Designing a minibinder against a Thiolapillus GGDEF domain

The chemical problem at this site was how to cover a few hydrophobic side chains set among acidic, basic and polar ones on neighboring helices and loops. The target was a GGDEF domain-containing protein from Thiolapillus sp. All structures and binding changes here came from computation, with nothing measured.

Target sequence: LWRKARRESSHFRHLSQTDPLTGLYNHAYCYSLAEEEFHRCMRRKQPFVVVVADIDWFKRVNDTYGHAAGDKVLQAIAGVLQKHLGKVGIAGRTGGEEFTCFLPETDLETAIAIVRNCRNDIQPVIDFGKKIGVTLSYGLAVSHGEYKALDILVREADEALYEAKNQGRNQIITHNDVNIRKKA

Starting binder, 68 residues: SYRYKLEALKDYYANDPEKREILEEVLRRLGIEDIEEFEAFLENGGDSREFFREFQEALREALERRAQ

This is the structural model for those sequences.
């Protein structure tokens, strides 16, 4: 019994690496993997992109259609993100309606192209005959080897995401775009 | 994989006339005649790390020229 409990505890910790609703990595595991890739990219002076995305008006989706419909929306979005970003990087669900993706060996132009493919692939979710239209706002930041810590790059992507929401949502904003506007 | 990244760039830049002109310029600089040839090139495993870097550099230069 004691040995069985130890094995189940280890198995339980392993199962805590993914979000059970979406199948994406959870916040902690996503960052753990990203730290390894980030340090490798910085040593090799390779570009590394962070994408932070948030579902526009998700509370309204839940309020209007119920939580079961909101869960279907989360699953649909996660599938699109996994399809495009999971093949070239690490995708995780890092909040209730927030996703973070890390793209090693990827510059900003390439990341924008991939994220636009995600955006174009998002379709209305059908729940019992009802069409639920969904968009995301995206914030992007890139490092070419000059950053010492991943969390700095993530904060820059978060700032870009905040700007995407302020500009009307359903947008892709990069941190470089934010800097250019502040200087103008 | 570099192929998925190059396919994403191809799809994004082939999306409208202005972006398509940029893509075609980049391809010509890399010795690729048109988008159909590029698609065949990628299908035949032409997506090396070195090619991807050259593509990104050519793309950056094309974008910089048009930003003037």
């Amino acid at each position: 019994l004691w040995r069985k409990a130890r094995r189940e505890s280890s198995h339980f910790r392993h199962l805590s690496q993914t979000d059970p609703l979406t199948g994406l990595y959870n916040h902690a595991y996503c960052y753990s993997l990203a730290e390894e890739e980030f340090h490798r990219c910085m040593r090799r002076k390779q570009p590394f992109v962070v994408v932070v995305a948030d579902i526009d008006w998700f509370k309204r989706v839940n309020d209007t259609y119920g939580h079961a419909a909101g869960d279907k929306v989360l699953q649909a979005i996660a599938g699109v993100l996994q399809k495009h970003l999971g093949k070239v990087g690490i995708a995780g669900r890092t909040g209730g309606e927030e996703f973070t993706c890390f793209l090693p060996e990827t510059d900003l132009e390439t990341a924008i192209a991939i994220v636009r493919n995600c955006r174009n692939d998002i379709q209305p979710v059908i729940d019992f005959g009802k069409k639920i239209g969904v968009t995301l706002s995206y914030g992007l930041a890139v490092s070419h080897g000059e950053y010492k810590a991943l969390d700095i790059l993530v904060r820059e992507a978060d700032e870009a995401l905040y700007e995407a929401k302020n500009q009307g949502r359903n947008q892709i904003i990069t941190h470089n775009d934010v800097n250019i506007r502040k200087k103008a | 994989s570099y192929r998925y990244k190059l396919e994403a760039l191809k799809d994004y830049y082939a999306n409208d006339p202005e972006k398509r002109e940029i893509l075609e310029e980049v391809l010509r600089r890399l010795g690729i005649e048109d988008i159909e040839e590029f698609e065949a090139f990628l299908e035949n495993g032409g997506d090396s790390r070195e090619f991807f870097r050259e593509f990104q550099e050519a793309l950056r230069e094309a974008l910089e020229r048009r930003a003037q």

The binder began with helix 1 lying across target Val88, Thr110, Ala113 and Ile114, and helix 4 meeting target Glu105, Asp107 and Glu109. Each mutant was built on the best binder so far, the working design, and compared with it.

If I had to sum up Ser48→Asp, Gln56→Phe and Glu64→Arg in a word, the prediction would be worse. No reliable complex emerged. Only Gln56, on helix 4, had made steady contact, hydrogen bonding to target Asp107. Phenylalanine cannot do that, making it the likeliest culprit.

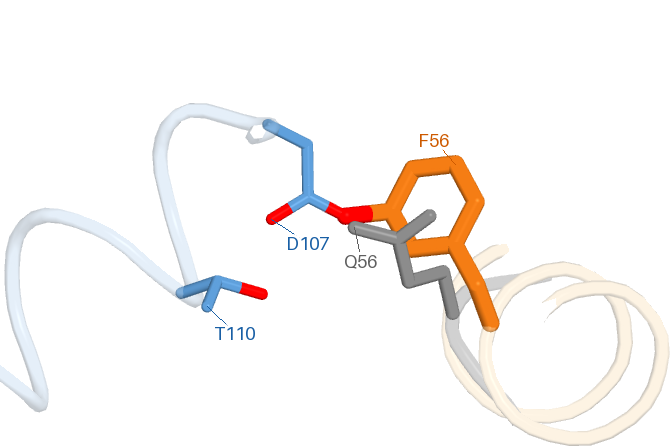
Gln56→Phe near target Asp107 and Thr110, with the old side chain gray, the new one orange and target residues blue. In every panel, a dashed line is a polar contact in that particular model; the text follows the consensus of the predictions, so the two can differ.

Predicted binding after Lys5→Ile deteriorated sharply, leaving the binder's placement uncertain. This helix 1 lysine had lain against target Val88 and Thr110 while hydrogen bonding to Thr106 and the backbone of Pro104 and Glu105. Isoleucine has no amine, so it probably could not anchor that loop.

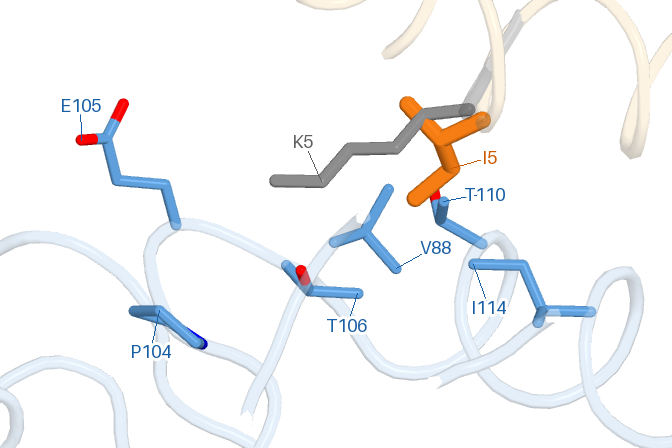
Lys5→Ile laid onto the earlier pose, near target Val88, Pro104, Glu105 and Thr106.

I'd annotate Arg53→Gln as affinity-enhancing in the prediction, and it entered the working design. On helix 4, the arginine had made no steady contact, and glutamine only grazed target Gln46. The benefit may have been indirect: binder Phe52 settled against target Thr110, and binder Gln56 shifted its Asp107 hydrogen bond to the backbone.

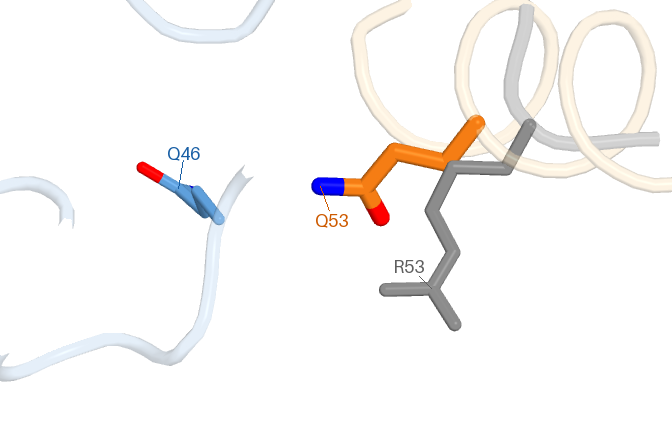
Arg53→Gln beside target Gln46.

For Tyr12→Leu, Arg49→Asn and Leu59→Tyr, the predicted verdict was much worse, with no dependable pose. Tyr12, on helix 1, had covered target Ile112, Ala113 and Arg116, hydrogen bonding to the last. On helix 4, Arg49 had formed a salt bridge with target Glu105, and Leu59 had brushed Glu109. Losing either polar link could have mattered.

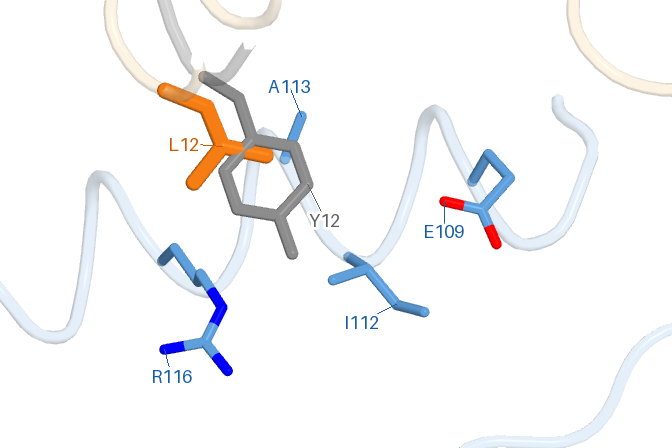
Tyr12→Leu laid onto the earlier pose, near target Ile112, Ala113 and Arg116.

With Leu9→Phe, modelled binding fell steeply and the complex became uncertain. The leucine had rested on target Thr110 from the middle of helix 1, where an aromatic ring was probably too bulky.

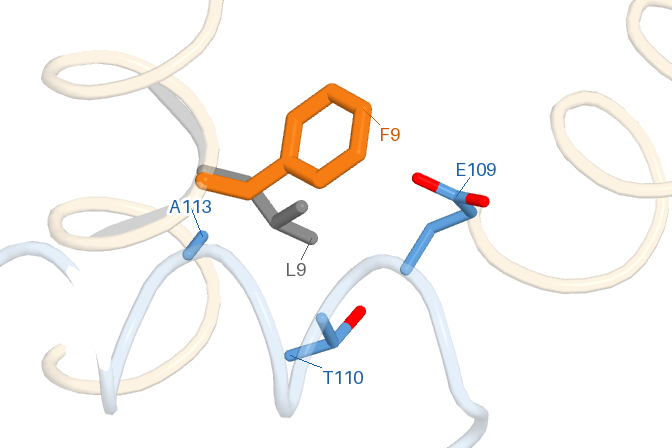
Leu9→Phe near target Glu109, Thr110 and Ala113.

Leu9→Gln, Tyr12→Gln and Gln56→Lys were predicted to be strongly affinity-reducing, and gave no trustworthy pose. They altered the packing on target Thr110, the contact with Arg116, and the hydrogen bonds to Thr110 and the Asp107 backbone all at once, so I couldn't assign blame.

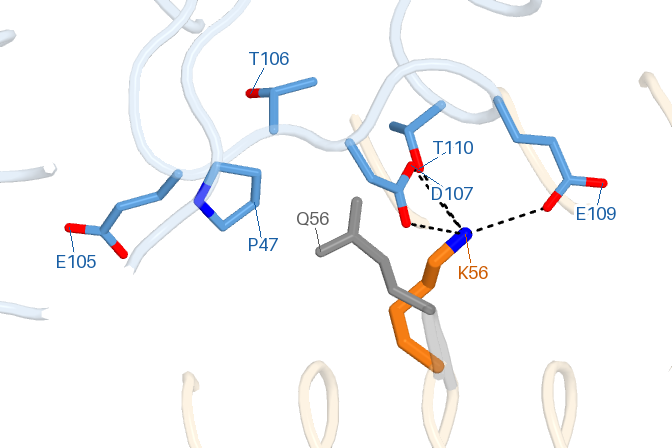
Gln56→Lys near target Glu105, Asp107 and Thr110.

Summing up Tyr2→Met, Arg49→Tyr and Arg60→Lys, I'd say far worse, as computed. The binder had no convincing placement. Tyr2, at the start of helix 1, had hydrogen bonded to target Glu105, while Arg49 and Arg60 on helix 4 had formed salt bridges with Glu105 and Asp107. Removing both partners of Glu105 was plausibly costly.

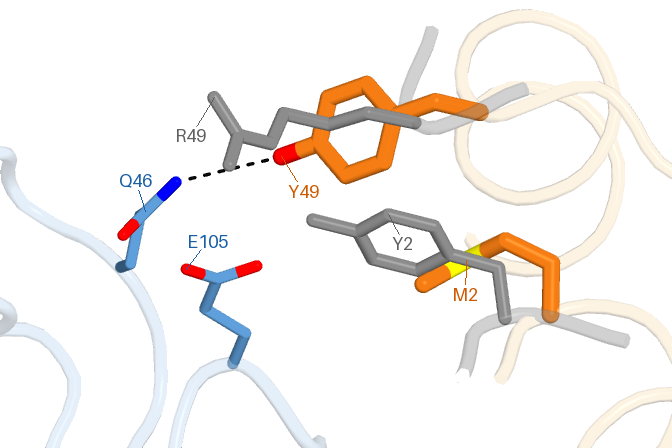
Arg49→Tyr and Tyr2→Met near target Gln46 and Glu105.

After Ser1→Arg and Ala8→Ser, predicted binding deteriorated. At the N-terminus, serine had skimmed target Lys87 and Val88, and arginine skimmed only Val88. On helix 1, Ser8 kept alanine's packing on target Ala113 and Ile114 and added a hydrogen bond to Asn117. These contacts didn't explain the decline.

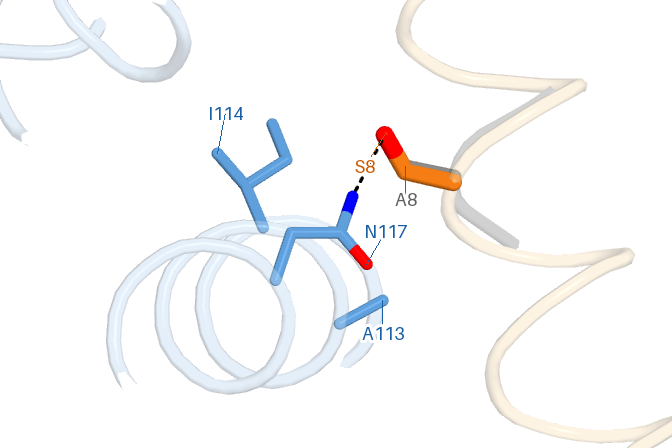
Ala8→Ser near target Ala113, Ile114 and Asn117.

My annotation for Leu9→Val, Tyr12→Asp and Asn15→Arg was affinity-enhancing, as predicted, and all three helix 1 substitutions were kept. The smaller Val9 touched target Ala113 as well as Thr110. Asp12 gave up target Ile112 but formed a salt bridge with Arg116, a charge pairing that leucine and glutamine could not offer. Arg15 hydrogen bonded to target Asn117 and lay against Asn120, where asparagine had made no steady contact. Any of these could have contributed.

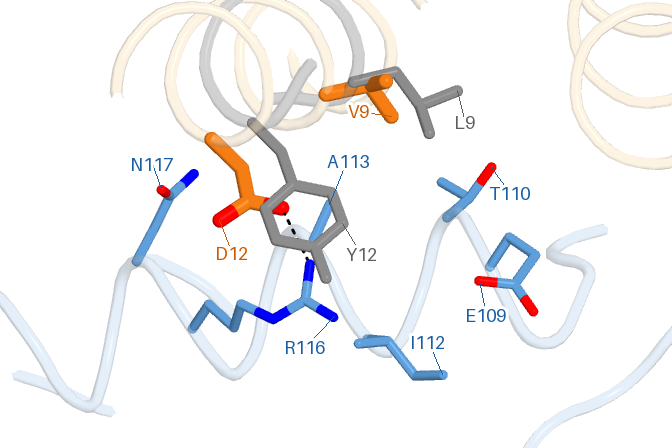
Tyr12→Asp and Leu9→Val near target Thr110, Ala113 and Arg116.

In a word, Lys5→Ile on this working design was predicted to be worse. Isoleucine kept the contact with target Val88 but lost the hydrogen bonds to Thr106 and the Pro104 backbone. The pose survived this time, perhaps because helix 1 now had other anchors.

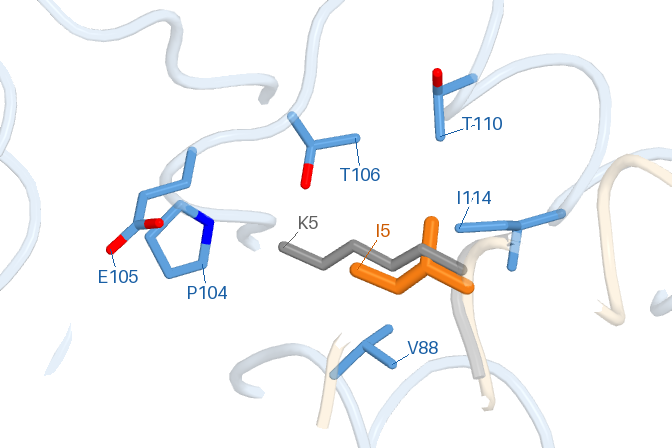
Lys5→Ile near target Val88, Pro104 and Thr106.

Following Phe52→Met, Gln53→Thr and Gln56→Tyr, computed binding deteriorated badly and no reliable pose remained. On helix 4, Phe52 had leaned on target Thr110, Gln53 had grazed Gln46, and Gln56 had hydrogen bonded to Thr110 and the Asp107 backbone. A ring at 56 may have fitted that polar niche poorly, though it was not tested alone.

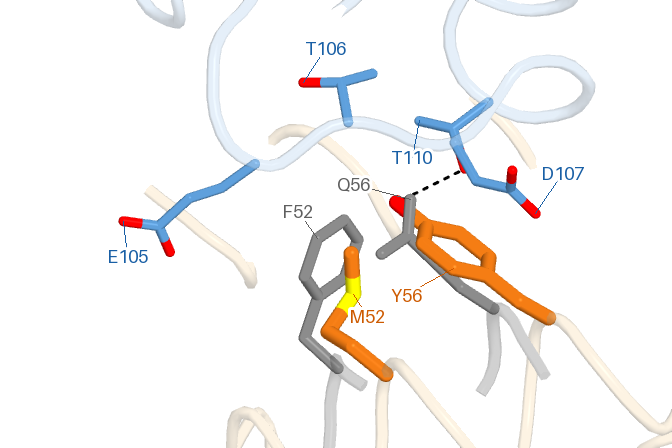
Gln56→Tyr and Phe52→Met near target Asp107 and Thr110.

Ser1→Arg with Lys19→Arg earned a predicted annotation of affinity-enhancing, and both were carried forward. Arg1 lightly touched target Val88, where serine now had no steady contact. On helix 2, Arg19 stayed close to the like charge of target Arg116, as lysine had, but also packed against it. Guanidinium groups can stack, which might have offset the repulsion.

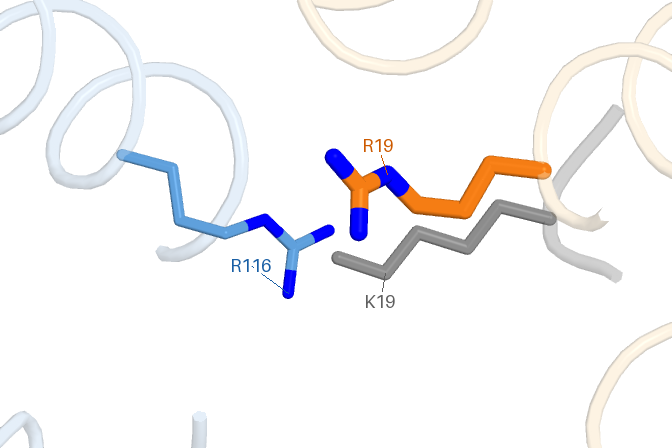
Lys19→Arg beside target Arg116.

My one word for Lys5→Ile, Ala8→Ser and Lys10→Leu would be neutral, going by the prediction, so the working design stayed. Ile5 again lost the hydrogen bonds to the target loop, Ser8 kept a backbone hydrogen bond to target Asn117, and neither residue at 10 made steady contact. Binder Tyr13 gained packing on target Ala113, and binder Gln56 a bond to the Glu105 backbone. These may have compensated, so the lysine's value seemed to depend on context.

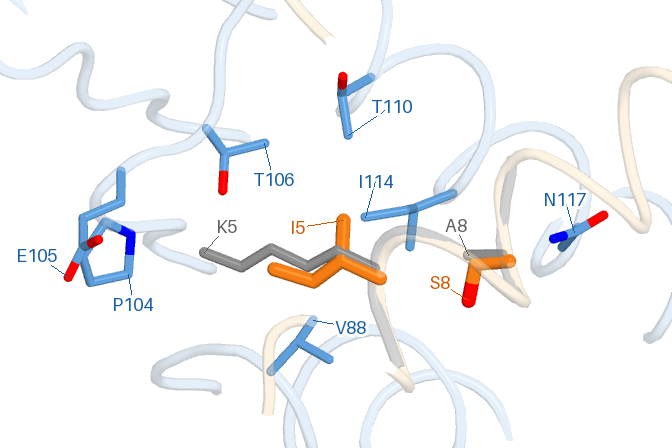
Lys5→Ile and Ala8→Ser near target Val88, Thr106, Ile114 and Asn117.

With Ala8→Ser alone, predicted binding remained comparable, and alanine was retained. Both residues bonded to target Asn117 through their backbone, so the hydroxyl apparently added little.

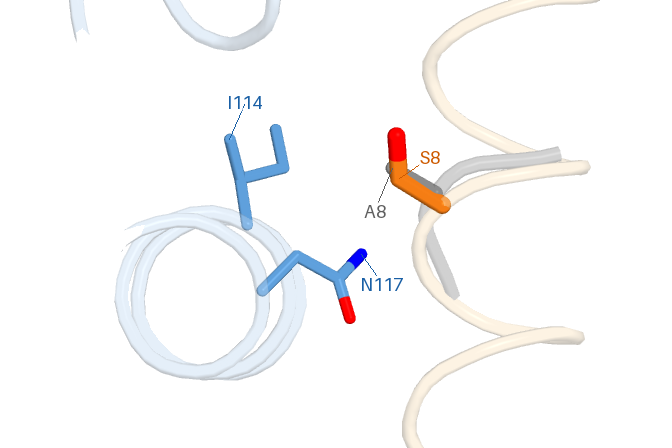
Ala8→Ser near target Ile114 and Asn117.

I'd label Tyr2→Asn and Gln56→Lys strongly affinity-reducing in the model. Asn2 lost tyrosine's packing and hydrogen bond with target Glu105. Lys56 gained a salt bridge to target Asp107 but lost the bonds to its backbone and to Thr110, and binder Phe52 came off Thr110. The new charge pair apparently could not cover those losses.

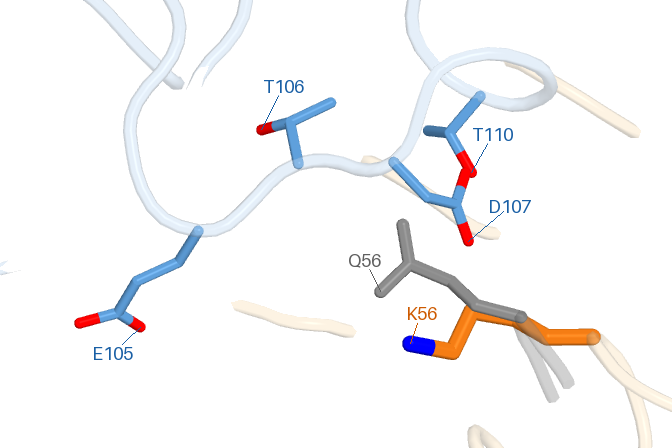
Gln56→Lys near target Asp107 and Thr110.

If I had to sum up Tyr4→Leu, Ile22→Val and Glu54→Arg, the prediction would be better, and all three were kept. On helix 1, Tyr4 had rested on target Lys87, whereas Leu4 packed against Val88, a natural hydrophobic match. Positions 22 and 54, on helices 2 and 4, made no steady contact before or after, though indirect effects were possible.

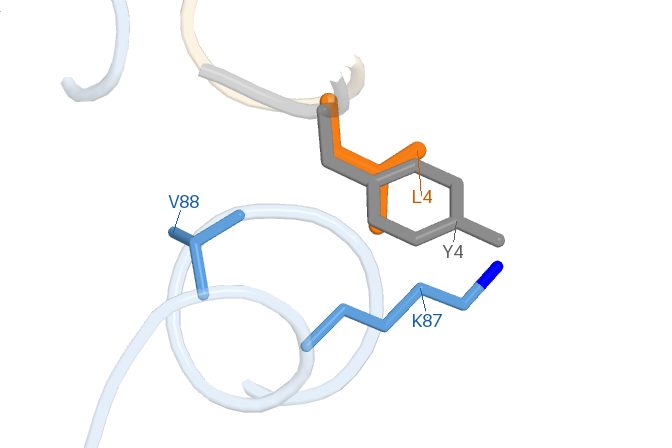
Tyr4→Leu near target Lys87 and Val88.

That mutant was the best overall, with a confidently modelled interface and far better predicted binding than the start.

Final binder: RYRLKLEAVKDDYARDPERREVLEEVLRRLGIEDIEEFEAFLENGGDSREFFQRFQEALREALERRAQ

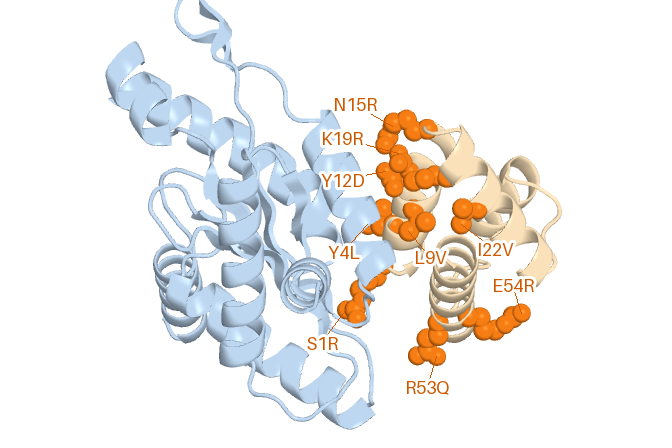
The final complex, with the target pale blue, the binder pale orange and side chains that differ from the start as orange spheres.

For this target, the predictions favored compact side chains along helix 1: Leu4 on target Val88, Ala8 on Ile114, and Val9 on Thr110 and Ala113. Around them, they favored Asp12 and Arg19 at target Arg116, and Arg15 at Asn117. The acidic target loop was best met by hydrogen bond donors and positive charge, with binder Arg1, Tyr2 and Arg49 at Glu105, Lys5 at Pro104 and Thr106, and Gln56 at the Asp107 backbone and Thr110. Binder Phe52 covered target Thr110, and binder Leu59 and Leu63 lay against Glu109. Many of these preferences came from grouped substitutions and remained inferences.

The clearest things to avoid, on these predictions, were phenylalanine at binder position 9, arginine at 53 and, in most settings, isoleucine at 5. I'd also be wary of replacing Tyr2, Arg49 or Gln56, since every mutant that did so was predicted to bind worse, although none changed them alone.